# Substitutions in a nanobody against ribosomal protein bL17

The target is the bacterial large ribosomal subunit protein bL17.

Target sequence: MRHRKKTVKLGRTYSHREAMLKNMLTSLIQHETITTTETKAKALKSYADRVIHMAKNPDLATKRRLLKILKTRDAYNKLVNEIAPRYGDRKGGYTRIVKLGFRKGDGSPTAIVELVQ

Starting nanobody, numbered sequentially rather than by an antibody scheme: QVQLQESGGGLVQPGGSLRLSCAASGFTFSSYVMGWVRQAPGEGREWVSAIGSVRSRPYYADSVKGRFTIARDNVKNTLYLLMDSLKSDDTAVYYCARFSDATSDSNSHADYWGQGTQVTVSS

Every structure and effect described here is computed, not measured.

1. Ser31Asp, in the binder's CDR1, is predicted to match the starting design, which remains the parent sequence. Both serine and aspartate hydrogen-bond to target Arg96 through the backbone, which probably explains why the side chain matters little. Binder His109 also gains a hydrogen bond to the backbone of target Gly101, without evident benefit.

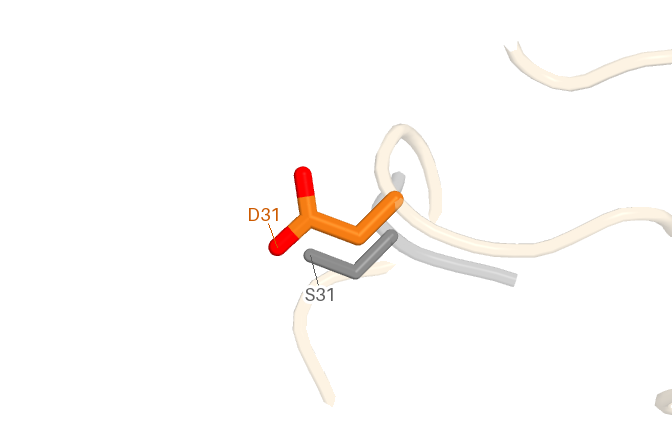
Ser31Asp is shown with the old side chain gray and the new one orange; target residues, blue in close-ups, are too distant to be drawn here. Throughout, dashed lines are the polar contacts of just the one model drawn; the discussion ignores those that don't recur across predictions.

2. With Ser106Thr in CDR3, the modelled complex appears about as stable as that of the parent sequence. Serine only grazes target Lys99, and threonine makes no lasting contact, so little seems to be at stake. A salt bridge between binder Glu43 and target Lys104 disappears at no apparent cost. Ser106 stays.

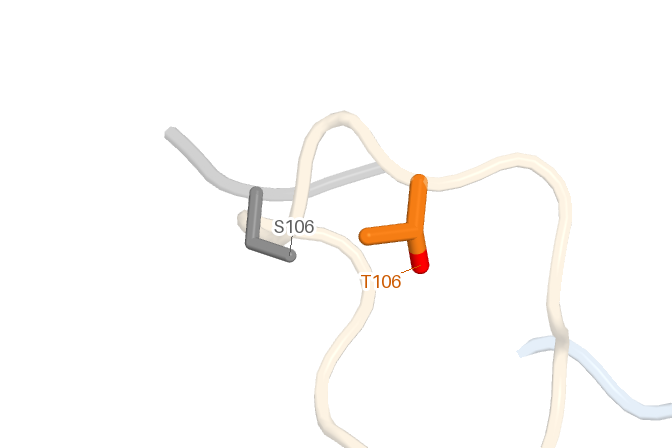
Ser106Thr is shown with the old binder laid onto the new pose and no target residue near enough to draw.

3. In the His109Gly variant, predicted binding is stronger than in the parent sequence. Histidine at this CDR3 position rests against target Lys99, whereas glycine forms a backbone-to-backbone hydrogen bond with it. Removing the side chain plausibly lets the two main chains approach closely enough to pair. The substitution is carried forward.

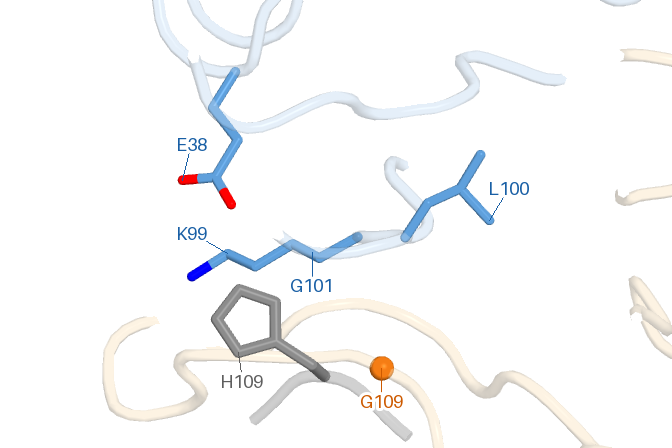
His109Gly is shown with target Glu38, Lys99, Leu100 and Gly101.

4. The Arg57Lys variant, in CDR2, shows essentially unchanged predicted binding. Arginine lies against target His31 and Thr33 and hydrogen-bonds to the Thr33 backbone. Lysine preserves the positive charge but keeps only the packing against Thr33, suggesting that the other contacts add little. The parent sequence retains arginine.

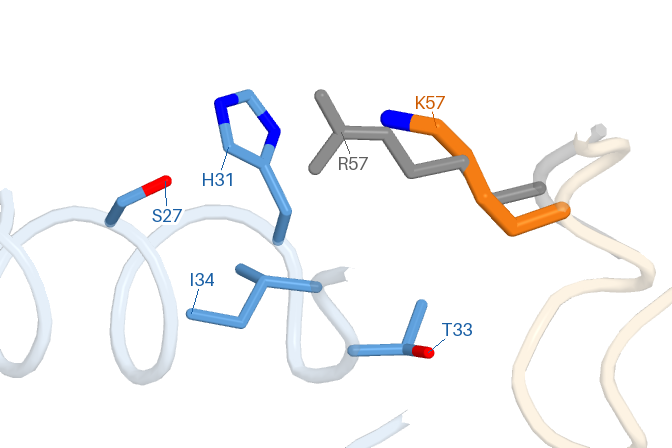
Arg57Lys is shown with target Ser27, His31, Thr33 and Ile34.

5. Ala110Leu, in CDR3, is predicted to outperform the parent sequence. Alanine brushes target Lys99, leucine has no consistent target contact, and binder Trp47 loses its packing against target Arg103. These contacts do not explain the gain. Leu110 joins Gly109 in the parent sequence.

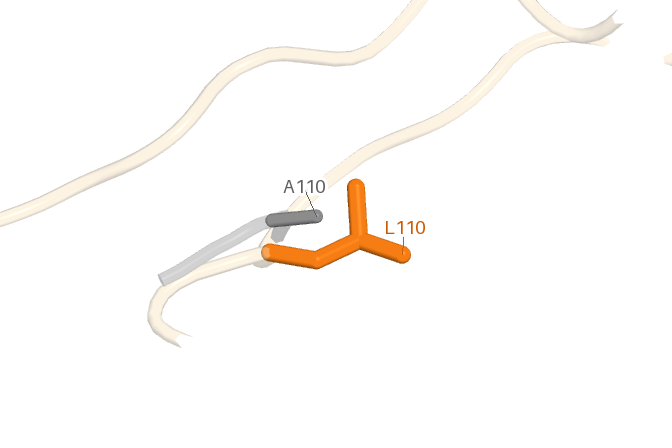
Ala110Leu is shown with no target residue near enough to draw.

6. With Gly52Ser in CDR2, the modelled complex appears far more stable than that of the parent sequence. Glycine scarcely reaches target Glu114, while serine settles against Thr33 on a target strand, perhaps filling a small gap. Binder Val33 gains packing against target Ile112, and binder Arg55 gains a salt bridge to target Glu82 while nearing the like-charged Arg86. Binder Ser53 and Val54 lose their backbone hydrogen bonds to target Glu114, so the benefit may involve a resettling of the loop. Ser52 is carried forward.

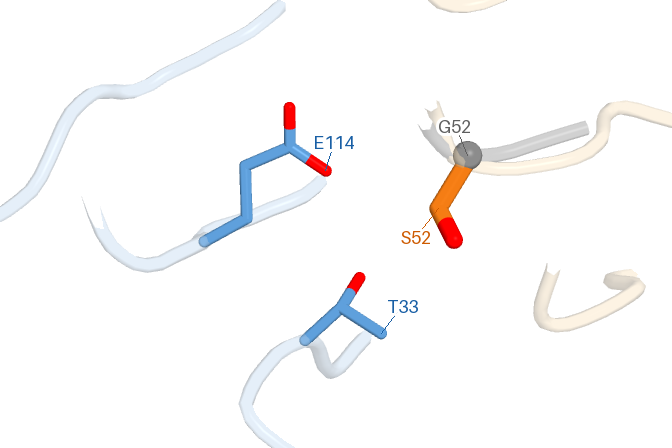
Gly52Ser is shown with target Thr33 and Glu114.

7. In the Ser52Tyr variant, predicted binding is far weaker than in the parent sequence. The binder can no longer be placed reliably on the target, so its new contacts cannot be read. An aromatic ring is probably too large for the space that serine occupies beside target Thr33. Serine stays.

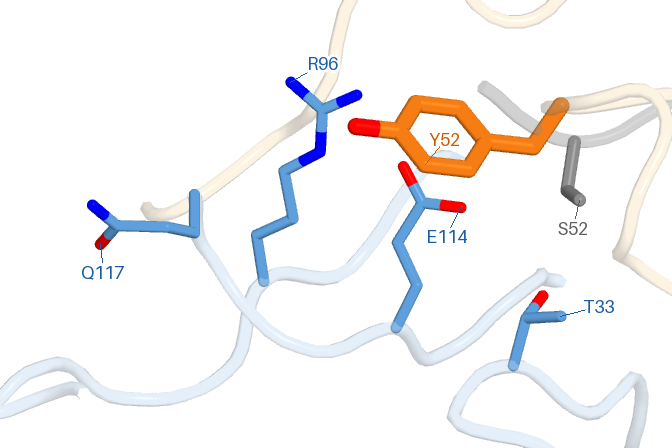
Ser52Tyr is laid onto the earlier design's pose, with target Thr33, Arg96, Glu114 and Gln117.

8. The Phe99Leu variant, in CDR3, shows greatly reduced predicted binding. Phenylalanine spans Val98 and Leu100, two hydrophobic residues on a target strand, but leucine reaches only Val98. Binder Val33, Ala50 and Val54 also lose their packing against target Ile112, Leu100 and Glu114, respectively. Hydrophobic character alone seems insufficient: the broad ring may both cover this patch and seat its neighbours. Phe99 is kept.

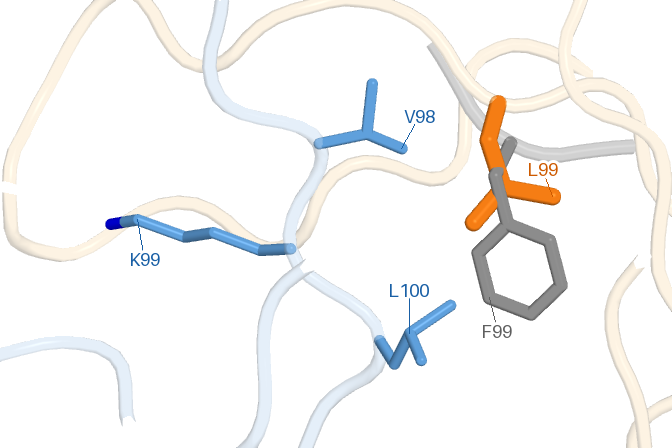
Phe99Leu is shown with target Val98, Lys99 and Leu100.

9. Arg55Lys, in CDR2, is predicted to perform about as well as the parent sequence. Arginine forms salt bridges with target Glu32 and Glu82 but also lies near the positive Lys78 and Arg86. Lysine keeps only the packing against Glu32, so lost attraction and relieved repulsion may roughly cancel. Binder Asn107 also loses contact with target Phe102. Arg55 remains.

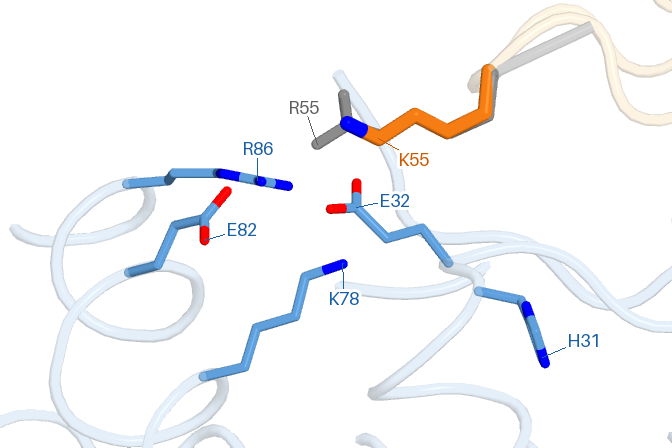
Arg55Lys is shown with target His31, Glu32, Lys78, Glu82 and Arg86.

10. With Ser52Ile, the modelled complex appears far less stable than that of the parent sequence. Isoleucine still meets target Thr33, but the hydrogen bonds from binder Ser31 to target Arg96 and from binder Ser53 to target Glu114 disappear, as does the packing of binder Val33 against target Ile112. The larger, branched side chain likely holds its own contact while displacing others. It is not adopted.

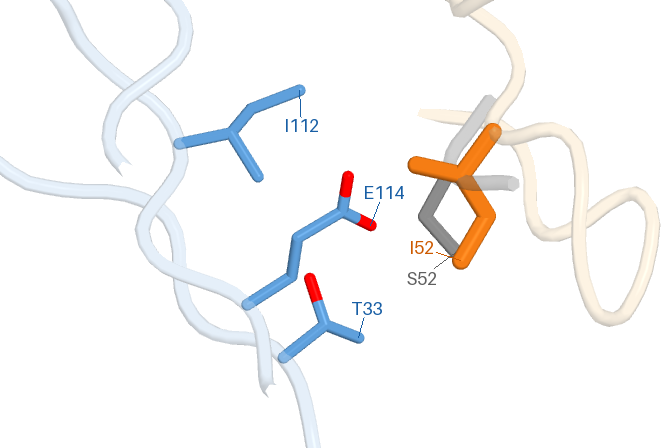
Ser52Ile is shown with target Thr33, Ile112 and Glu114.

11. In the Val54Tyr variant, the computed association is much weaker than in the parent sequence. Valine at this CDR2 position sits against target Glu32 and Glu114, while tyrosine trades Glu114 for Gln117. Binder Arg55 loses its packing against target Glu32 and its salt bridge to Glu82, and binder Tyr59 loses packing against target Thr33. The bulky ring seems to disturb CDR2, and a salt bridge gained between binder Asp101 and target Arg96 does not compensate. Valine stays.

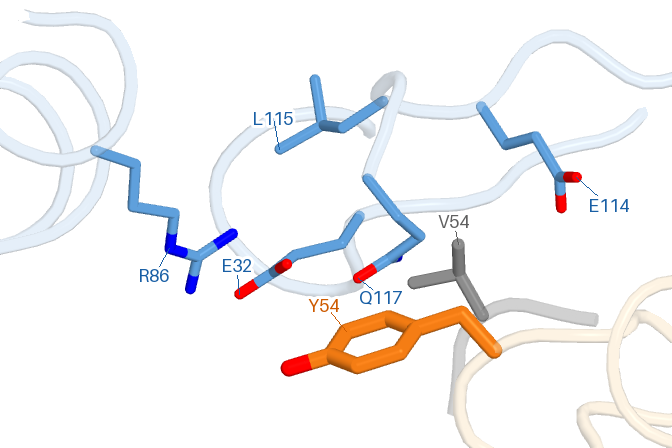
Val54Tyr is shown with target Glu32, Arg86, Glu114, Leu115 and Gln117.

12. The Asp101Asn variant, in CDR3, shows reduced predicted binding. Aspartate lies against target Arg96, whereas the similarly sized but neutral asparagine hardly meets it. Charge attraction probably helps, even though the parent sequence shows no salt bridge here. Binder Ser31 loses its backbone hydrogen bond to Arg96, binder Asn107 leaves target Phe102, and a backbone hydrogen bond to target Lys99 passes from binder Ser106 to Asp105. Asp101 is retained.

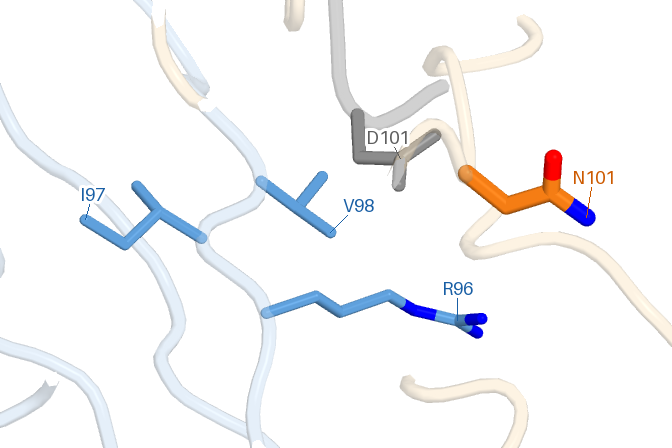
Asp101Asn is shown with target Arg96, Ile97 and Val98.

13. Ser31Lys is predicted to match the parent sequence. The backbone hydrogen bond to target Arg96 persists, as it does with aspartate, so this position appears to tolerate either charge. Binder Ser53 adds a hydrogen bond to target Gln117 with no clear effect, and the substitution is not carried forward.

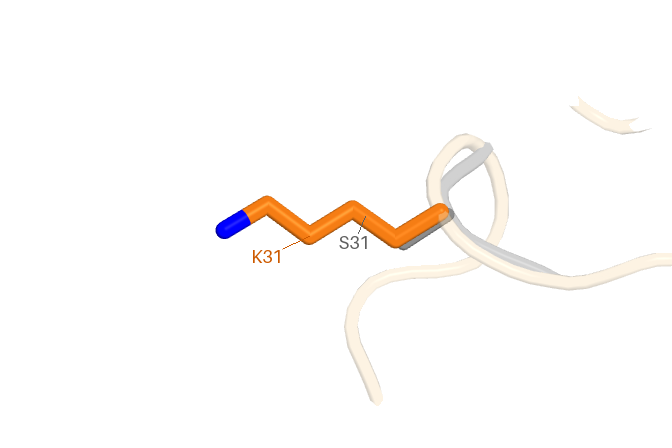
Ser31Lys is shown with no target residue near enough to draw.

14. With Ser31Trp, the modelled complex appears about as stable as that of the parent sequence. Even this large ring preserves the backbone hydrogen bond to target Arg96, suggesting that the side chain points away from the interface. Binder Ser53 gains a hydrogen bond to target Gln117, while binder Tyr59 loses packing against target Thr33. Ser31 stays.

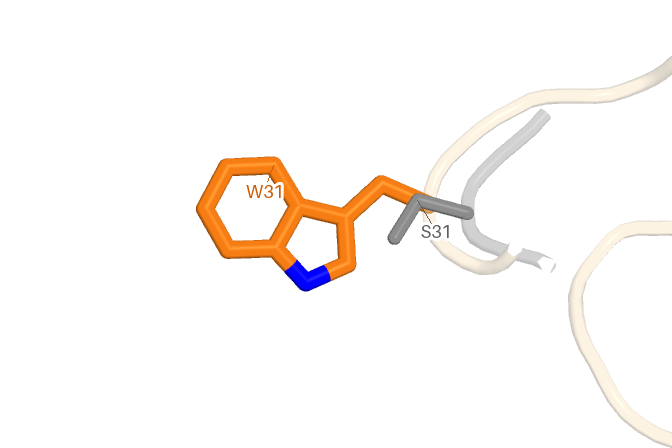
Ser31Trp is shown with no target residue near enough to draw.

15. In the Ser52Thr variant, predicted binding is far weaker than in the parent sequence. Threonine keeps the hydroxyl and the contact with target Thr33, and adds just one methyl group. It now touches target Ile112, while binder Val33 loses its contact with that residue. Together with the tyrosine and isoleucine results, this suggests a space that fits serine and little more. Ser52 is kept.

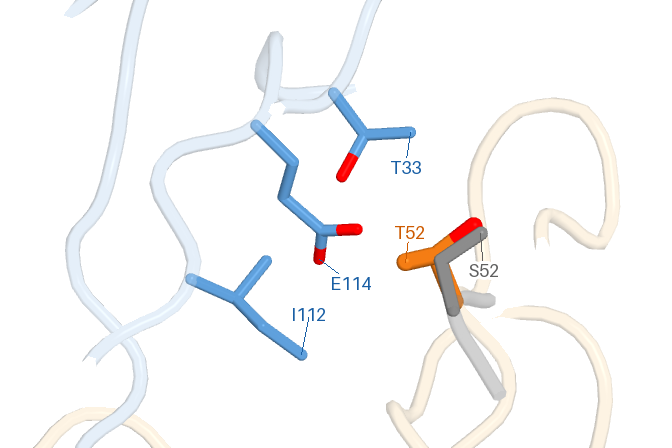
Ser52Thr is shown with target Thr33, Ile112 and Glu114.

16. The Tyr59Arg variant, in CDR2, shows sharply reduced predicted binding. Tyrosine lies against target Thr33, Ile34, Thr35 and Ile112, and hydrogen-bonds to the Thr33 side chain and the backbones of Thr33 and Ile34. With arginine, no dependable binding arrangement emerges. A flexible, charged side chain presumably cannot replace a flat ring bearing a well-placed hydroxyl. Tyr59 remains.

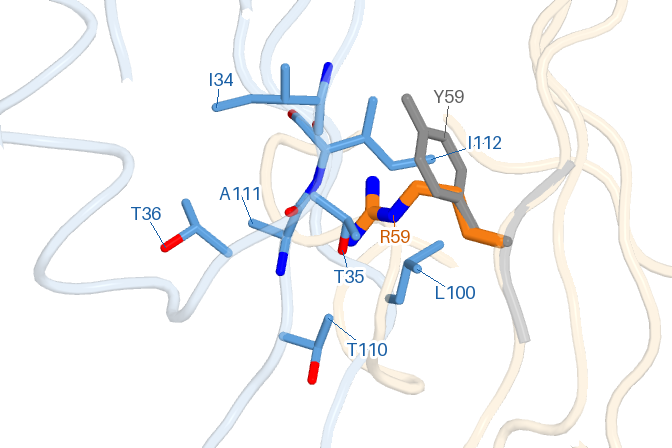
Tyr59Arg is laid onto the earlier design's pose, with target residues including Ile34, Thr35, Leu100 and Ile112.

17. Gly109Ala is predicted to underperform the parent sequence. The backbone-to-backbone hydrogen bond with target Lys99 gives way to glancing contacts with Lys99, Leu100 and Gly101. Binder Tyr59 and Asn107 also lose packing against target Thr33 and Phe102, respectively. Neither alanine nor histidine makes the Lys99 bond, which suggests that it needs glycine's small size or backbone freedom. Glycine stays.

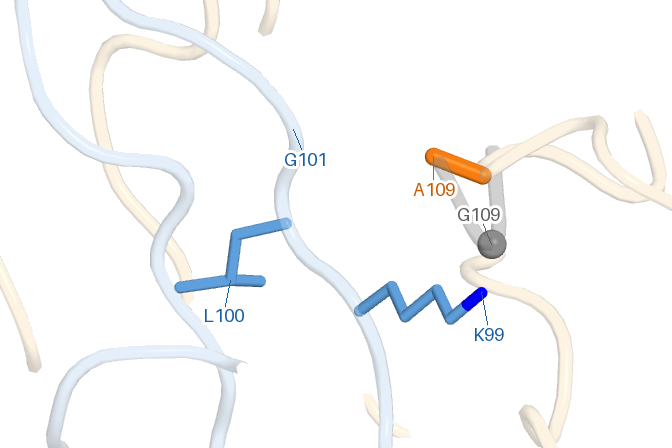
Gly109Ala is shown with target Lys99, Leu100 and Gly101.

The best design overall combines Gly52Ser, His109Gly and Ala110Leu. It is predicted to bind far better than the starting nanobody, and its interface is modelled with confidence.

Final sequence: QVQLQESGGGLVQPGGSLRLSCAASGFTFSSYVMGWVRQAPGEGREWVSAISSVRSRPYYADSVKGRFTIARDNVKNTLYLLMDSLKSDDTAVYYCARFSDATSDSNSGLDYWGQGTQVTVSS

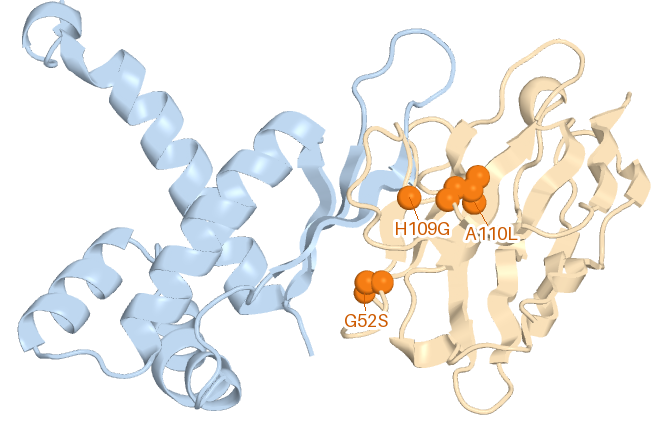
The whole final complex is shown with the target pale blue, the binder pale orange and the side chains that differ from the start as orange spheres.

The predictions favor a binder that covers the target's strands with two aromatic side chains: Tyr59, packing and hydrogen-bonding along target Thr33 to Thr35, and Phe99, spanning target Val98 and Leu100. Binder Val33, Trp47 and Ala50 add packing nearby, although no variant tests them. Close fit appears equally important, with serine at binder position 52, a compact valine at 54, and glycine at 109 for backbone pairing with target Lys99. A negative charge is favored at binder position 101, facing target Arg96, and leucine is favored over alanine at 110 for reasons the contacts leave open.

Binder position 31 tolerates varied side chains, and positions 55, 57 and 106 accept conservative substitutions, all without predicted gain. The predictions argue against enlarging binder residues 52, 54 or 109, giving up the rings at 59 or 99, and neutralizing Asp101.